# Side-chain replacements in a nanobody directed at DNA polymerase III subunit chi

## The site and the starting interface

The site on DNA polymerase III subunit chi from Pseudomonadota posed a mixed chemical problem. A helix bearing both positive and negative charges lay beside strands with aromatic and aliphatic side chains, so a binder had to cover nonpolar surface while compensating charged groups for the water they lost. All structures and effects on binding described here were computed predictions, and none was measured.

Target sequence: MTKVDFYTGSEDKLRTACQLSHKAMQNGLRVLLHAPDEDTADKLDKLLWHYPPTAFMPHCRSHEADASTMPVVIGRDENFPHSELLISLHNTCLPFFSRFERVIEIVSQDDAEAKLGRERYVFYKDRGYELRHFDLRKTN

Starting nanobody: QVQLQESGGGLVQAGGSLRLSCAVSGITFVLLILYWYRQAPGKQRELVAIIRTDGVTNYADSAKGRFTISRDNTKNTVYLQMDNLKPEDTAVYYCNALLDFTDYWGQGTQVTVSS

Structure prediction before any mutation:
Amino acid sequence: MTKVDFYTGSEDKLRTACQLSHKAMQNGLRVLLHAPDEDTADKLDKLLWHYPPTAFMPHCRSHEADASTMPVVIGRDENFPHSELLISLHNTCLPFFSRFERVIEIVSQDDAEAKLGRERYVFYKDRGYELRHFDLRKTN
Amino acid sequence: QVQLQESGGGLVQAGGSLRLSCAVSGITFVLLILYWYRQAPGKQRELVAIIRTDGVTNYADSAKGRFTISRDNTKNTVYLQMDNLKPEDTAVYYCNALLDFTDYWGQGTQVTVSS
């Protein structure tokens, strides 16, 4: 059954996604980063080469031929190779989230974003999914 | 500190009724989404009913038409009215409150329905 982790209080959702991708990769997990638009996907692609600063993060787009062999894949549609960890950059719940063993939702400090994050939390909770909450403002 | 205290559980004959109460303190009640869950021995905890901040309600299929969730914002209390009880309704019933991304749980109250 899919488990859902909420990371709230993010100062930069893209950097948070990269940090979490790195940690997951170090634990041997294959990661799908799912972007709502091409601008976000392009920014993630570029950022993963440089952040976290000392990390080496092999990655590609989901449509590329070698996607199934990459530890981190950036996707925009429902065609993707991984099923272990989904990291969503969307403000809405993704309809295919249950194909994954684990889903990460990231919520920025912005009030409008926080409202959308609470709506996603309630969506999962009302459907009986296991939820964990990590407040980035209160963690070291 | 936040406290959720359930009451009203007990032994009842099949076809009977019970009203569970959950008194909430230490938190702003009107901001809470309130839930009732239940857990039978050897089974996973399952959702029974939801009441949102605006009073909108939702029910699990097993509860529809028999159970009614309500809230009294002046008494900081959420209720579960359970009618036409069946032996399969036997469980520990838990009150749960959600504020933003934080869940608060009661200790549970036992409901036992005899045939």

Residues are numbered sequentially along each chain, without an antibody numbering scheme. In the starting model, binder F101 in CDR3 lay between the target's helix (G117, R118, Y121) and strands (F6, T8, V107, H133), while binder D100 formed a salt bridge with target R118. Binder Y35, Y37, N96, L98 and D103 surrounded target K125, and binder Y35, L47, I50 and R52 met target D126. Each mutant was made from, and compared with, the best design up to that point, called the working design.

## CDR1, CDR2 and the CDR3 contacts with the helix

When L31D+D54N was applied to the binder, predicted binding stayed about flat, and the starting design was kept. Neither position 31 in CDR1 nor position 54 in CDR2 made a persistent contact with the target before or after, which probably explains why both tolerated a change of charge.

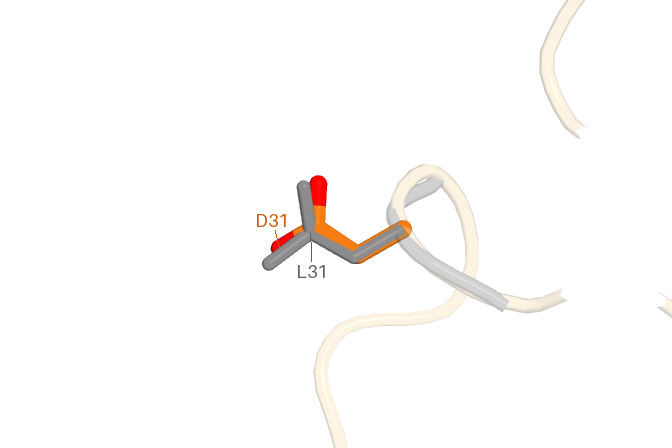
L31D, with the old side chain in gray and the new one in orange; target residues, blue in close-ups, are too distant to appear here. Dashes in these pictures mark polar contacts in a single prediction; a bond that most other predictions lack is treated as absent in the text.

V56I+D103E likely favored complex formation, and this mutant became the working design. Position 56 in CDR2 had no lasting contact in either form. In CDR3, E103 kept the aspartate's hydrogen bond to target Y121 and salt bridge with target K125, and its side chain, one methylene longer, also rested against both. That was the visible difference at the interface, although the gain could not be assigned to either replacement alone.

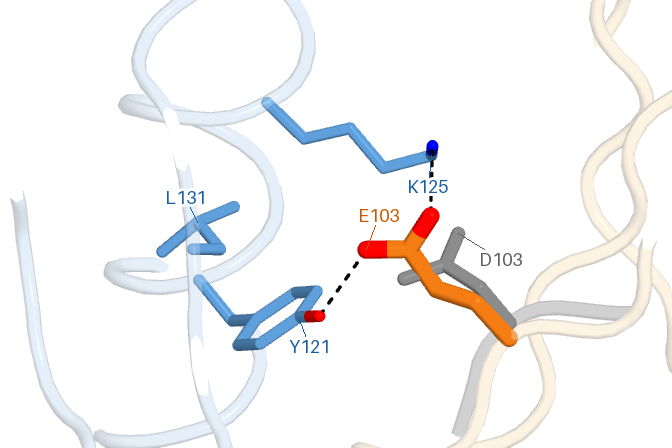
D103E beside target Y121, K125 and L131.

## CDR3 between the helix and the strands

For F101M, the computed verdict was a loss. Methionine kept the backbone hydrogen bond to target H133 and still lay against target F6, T8, R118, Y121 and H133, but no longer met V107 or G117. A flexible, narrow chain presumably filled this pocket less completely than a flat ring.

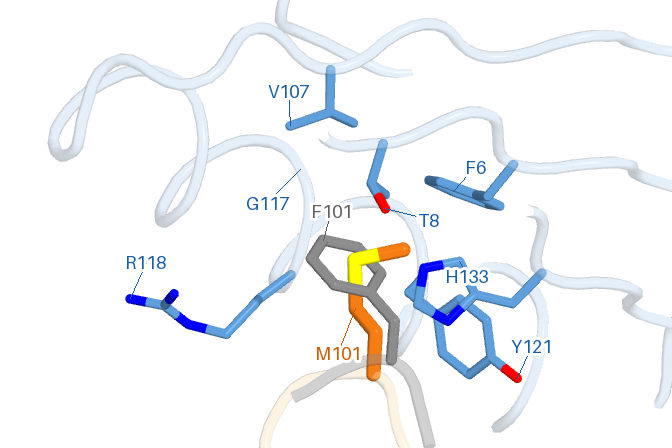
F101M among target F6, T8, V107, G117, R118, Y121 and H133.

Against the target, the L98I form was predicted to perform far worse than the working design. Isoleucine still contacted target Y121 and K125, as leucine had. Nearby, however, binder E103 lost its hydrogen bond to Y121 and its close fit against both residues. Moving the side-chain branch next to the backbone may have disturbed the arrangement of CDR3, even though size and hydrophobicity hardly changed.

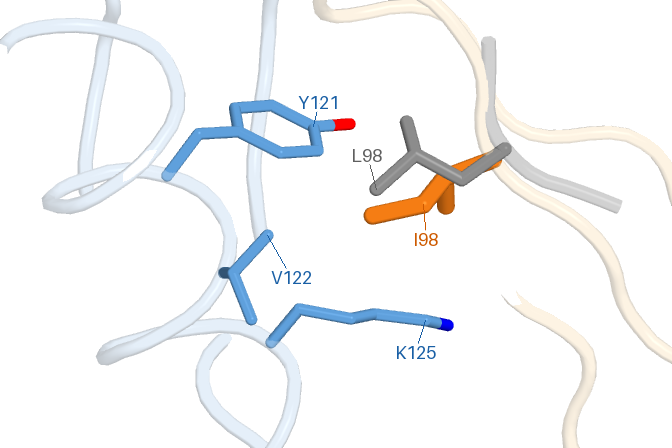
L98I beside target Y121, V122 and K125.

The I56T+E103D mutant was predicted to bind the target less well, so I56 and E103 stayed. Position 56 again made no stable contact. D103 retained the hydrogen bond to target Y121 and the salt bridge with target K125 but ceased to lie closely against them. This mirrored the earlier gain at these positions, again without separating their effects.

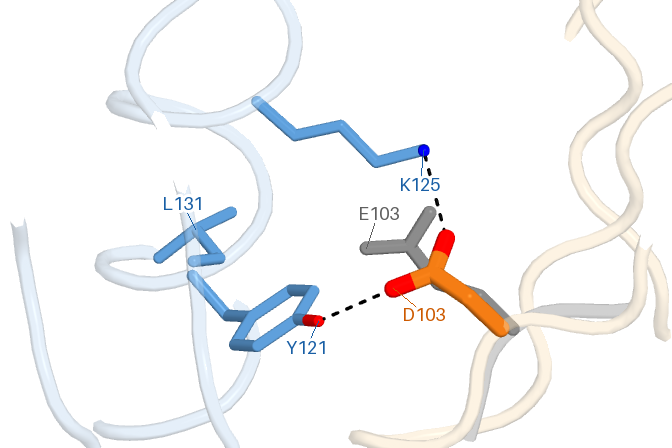
E103D beside target Y121, K125 and L131.

When F101H was introduced, predicted binding fell sharply. Histidine preserved the backbone hydrogen bond to target H133 and the pocket contacts other than that with target V107. So small a change in contacts did not account for so large a loss. One plausible cause was the cost of burying a polar ring that gained no hydrogen bond of its own.

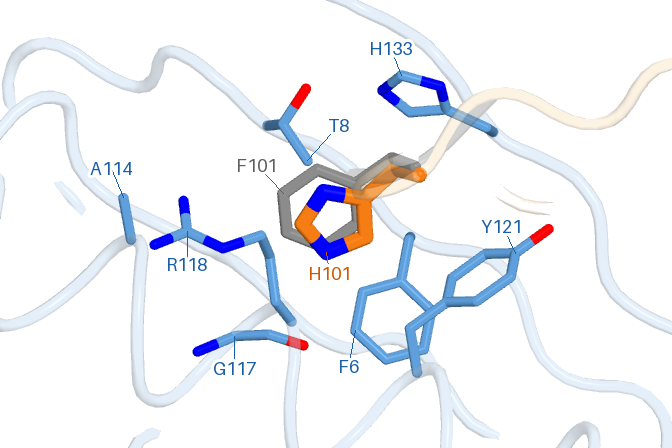
F101H among target F6, T8, A114, G117, R118, Y121 and H133.

N96F likely disfavored complex formation, and by a wide margin. In CDR3, the asparagine's hydrogen bond to target K125 gave way to a nonpolar contact from phenylalanine. Binder Y37 also lost its hydrogen bond to that lysine, and binder L98 no longer rested against it. The bulky ring appeared both to remove a polar partner of K125 and to disrupt the residues around it.

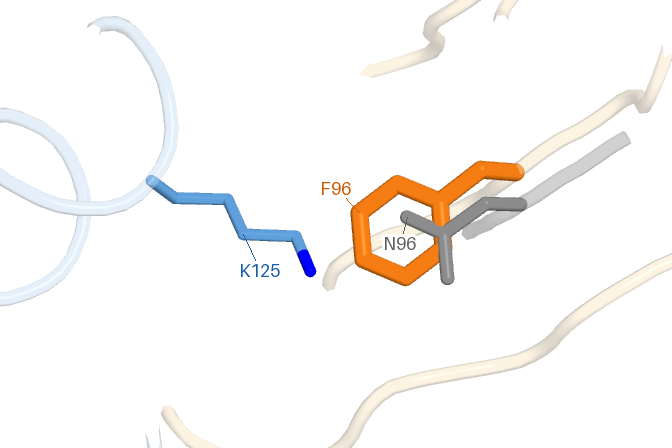
N96F beside target K125.

## CDR2 at target D126

The computed verdict on R52K was a gain, and K52 entered the working design. Arginine and lysine at this CDR2 position each formed a salt bridge with target D126. Lysine carries a more compact charged group, but the contacts did not explain the preference.

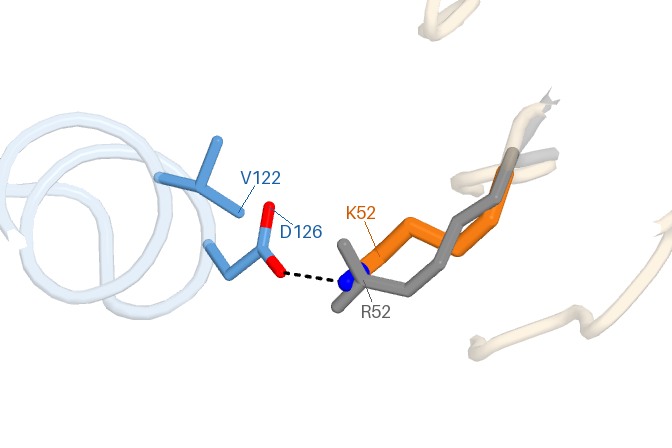
R52K near target V122 and D126.

## CDR3 at the pocket and target K125

The F101Y form performed worse than the working design in the prediction. Tyrosine gained hydrogen bonds to the backbone of target A114 and R118, but lost the contact with target V107 and the backbone hydrogen bond to target H133. Accommodating the hydroxyl may have shifted the ring, at a cost that the new bonds did not repay.

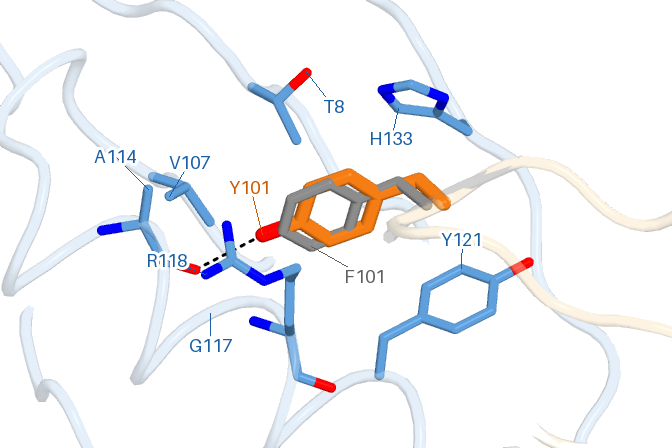
F101Y among target T8, V107, A114, G117, R118, Y121 and H133.

The N96L+L98S mutant was expected to bind far more weakly. It could not be placed reliably on the target, so its new contacts were unknown. The replacements removed both the amide that had bonded to target K125 and the leucine that had lain against target Y121 and K125. Either or both could have been responsible.

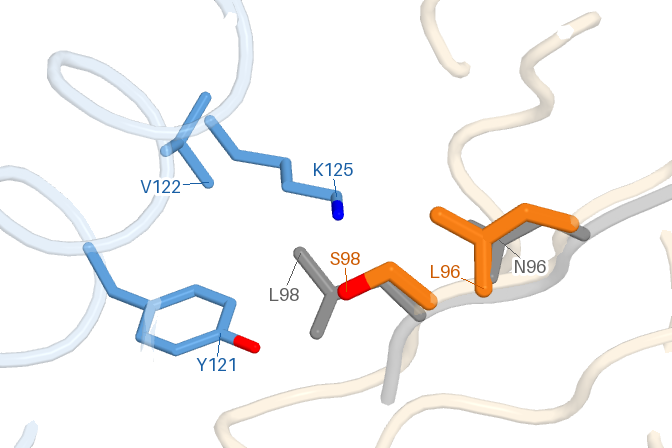
N96L+L98S with target Y121, V122 and K125.

## CDR1 and its partners along the helix

With I33R+N58E applied to the binder, predicted binding went up, and both replacements were carried forward. In the preceding working design, I33 in CDR1 had leaned on target V122. Arginine kept that contact and added a salt bridge with target D126, while binder K52 lost its own bridge to that aspartate. In CDR2, where N58 had made no regular contact, E58 brought a negative charge close to D126, which would ordinarily be repulsive. R33 offered the more obvious chemical explanation, but the gain belonged to the pair.

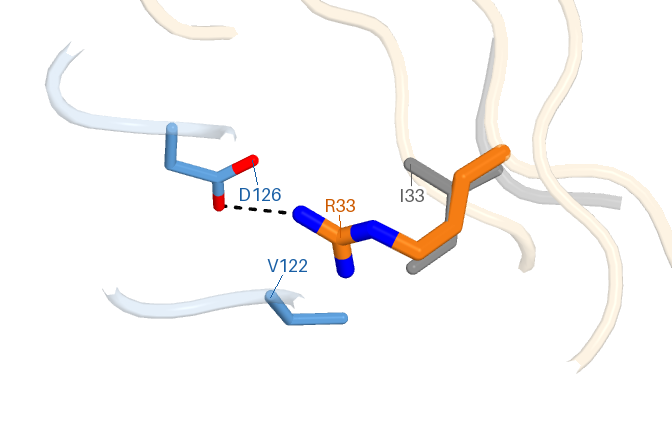
I33R beside target V122 and D126.

Y35D+E103D was predicted to disfavor complex formation strongly. Y35 in CDR1 had lain along target K125 and hydrogen-bonded to target D126, whereas D35 only grazed K125. D103 kept its polar bonds and its contact with K125 but no longer fitted closely against target Y121. Elsewhere, binder R33, Y37 and L47 lost their respective interactions with target V122, K125 and D126, although binder F101 gained a backbone hydrogen bond to Y121. The spread of these changes suggested that the tyrosine helped to seat the helix, though its contribution was not isolated.

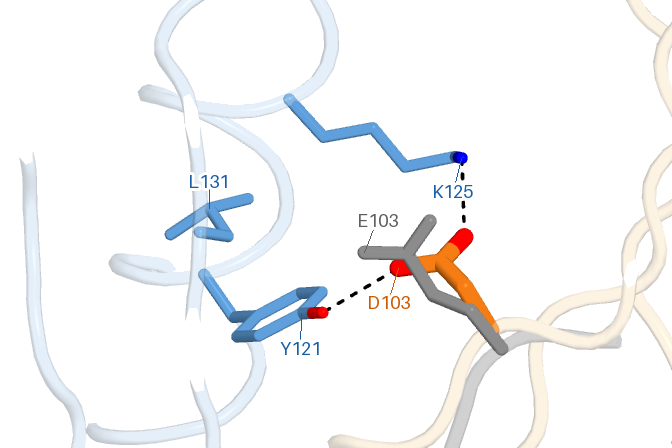
E103D, from the Y35D+E103D mutant, beside target Y121, K125 and L131.

For R33M, the prediction returned a loss. Methionine could not form the salt bridge with target D126 and made only marginal contact with target V122. Because nothing else was replaced, this result supported a role for R33 itself, probably through its combination of an aliphatic stem and a positive tip.

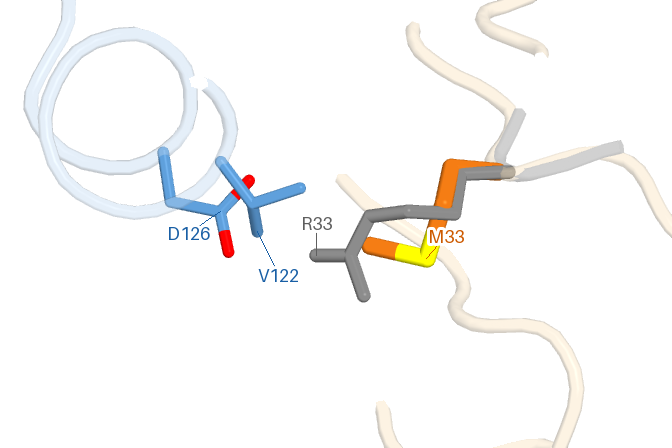
R33M beside target V122 and D126.

Against the target, the modelled V30S+E103N form performed on a par with the working design and was not adopted. Position 30 in CDR1 had no consistent contact either way. N103 hydrogen-bonded to target Y121 and K125 without the glutamate's salt bridge or close fit. Neither feature therefore seemed essential in this background, and the contacts left unexplained why the earlier designs with D103 had fared less well.

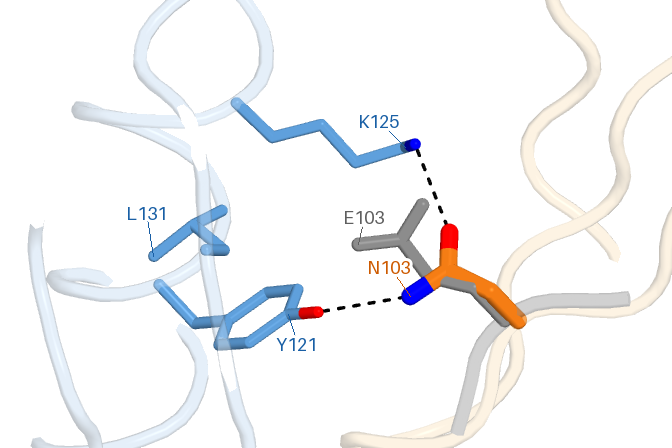
E103N beside target Y121, K125 and L131.

## Nonpolar contacts of CDR3 and CDR2

The L98S+F101P mutant was predicted to bind much worse, and no dependable model of its complex emerged. It lacked both the leucine that had met target Y121 and K125 and the ring that had occupied the pocket. Loss of nonpolar surface was a likely cause, perhaps compounded by proline's restriction of the CDR3 backbone.

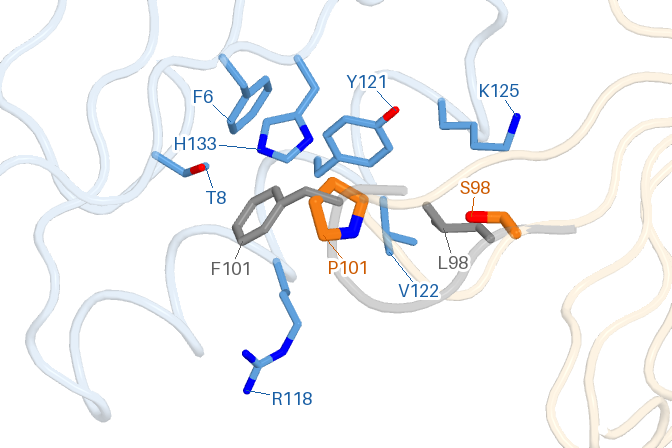
L98S+F101P with target F6, T8, R118, Y121, V122, K125 and H133.

When L98I+F101W was applied, computed binding went down. Tryptophan reached the same target residues as phenylalanine, including V107, but lacked the backbone hydrogen bond to H133. I98 still met target Y121 and K125, while binder E103 lost its hold on Y121, as it had with L98I alone. At target D126, binder Y35 gained close contact and binder L47 lost it. The decline was smaller than for L98I alone, but the working design had since changed, so this did not establish a benefit from tryptophan.

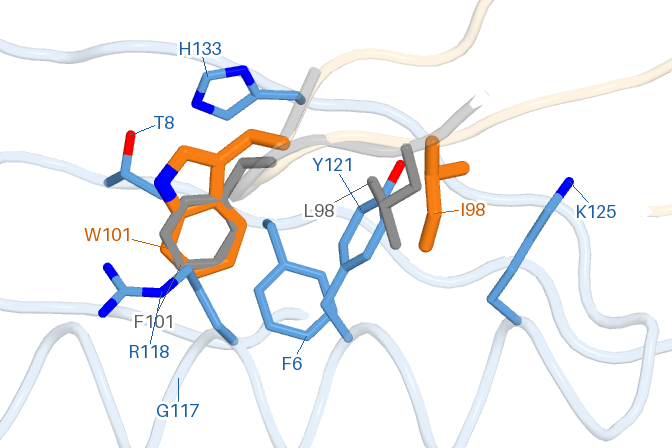
L98I+F101W with target F6, T8, G117, R118, Y121, K125 and H133.

I50V likely left complex formation about unchanged, and I50 was retained. Isoleucine at this CDR2 position had rested against target D126, which the shorter valine only brushed. That contact apparently contributed little.

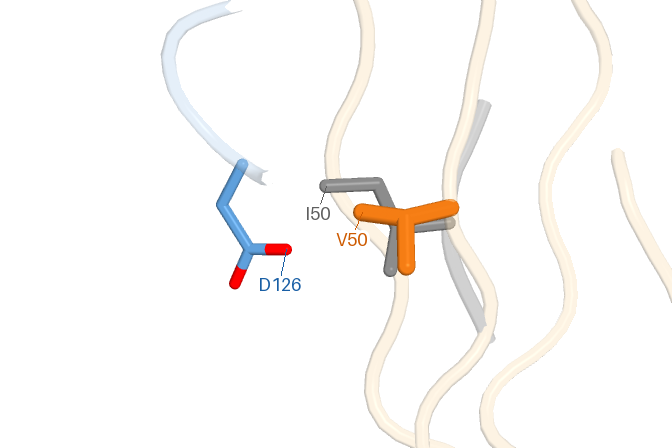
I50V beside target D126.

## The assembled interface

The best design overall carried I33R+R52K+V56I+N58E+D103E. It was predicted to bind far better than the starting nanobody, and its interface was modelled with confidence.

Final nanobody: QVQLQESGGGLVQAGGSLRLSCAVSGITFVLLRLYWYRQAPGKQRELVAIIKTDGITEYADSAKGRFTISRDNTKNTVYLQMDNLKPEDTAVYYCNALLDFTEYWGQGTQVTVSS

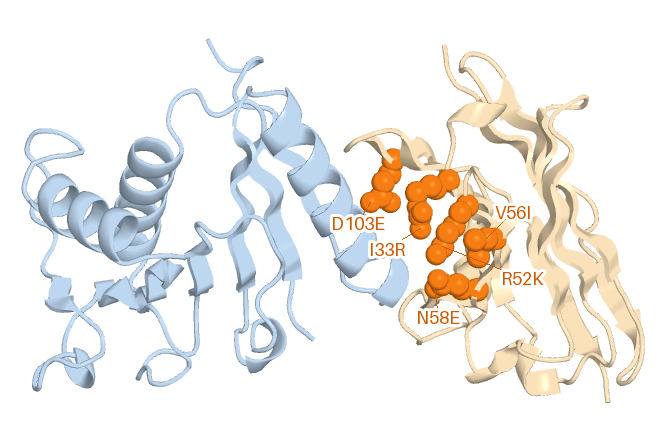
The whole final complex, with the target in pale blue, the binder in pale orange and the side chains that differ from the start as orange spheres.

In the pocket between the target's helix and strands, the predictions favored phenylalanine at binder position 101 over a flexible chain or a more polar ring. Next to it, binder D100 paired with target R118, although that position was never varied. Around target Y121 and K125, they favored leucine at binder position 98 and a small hydrogen-bonding amide at 96, accompanied by binder Y35 and the unvaried framework residue Y37. Glutamate suited position 103, and a mutant carrying asparagine there did about as well.

At target V122 and D126, the predictions favored arginine at binder position 33. Lysine was preferred to arginine at 52, though its salt bridge was absent from the final model, and binder I56 and E58 were never assessed alone. Binder positions 30, 31, 50 and 54 tolerated the replacements tried. The changes to avoid, on these predictions, were bulky nonpolar residues at 96, isoleucine or serine at 98, a short acid in place of Y35 and departures from phenylalanine at 101, with the caution that several were seen only in double mutants.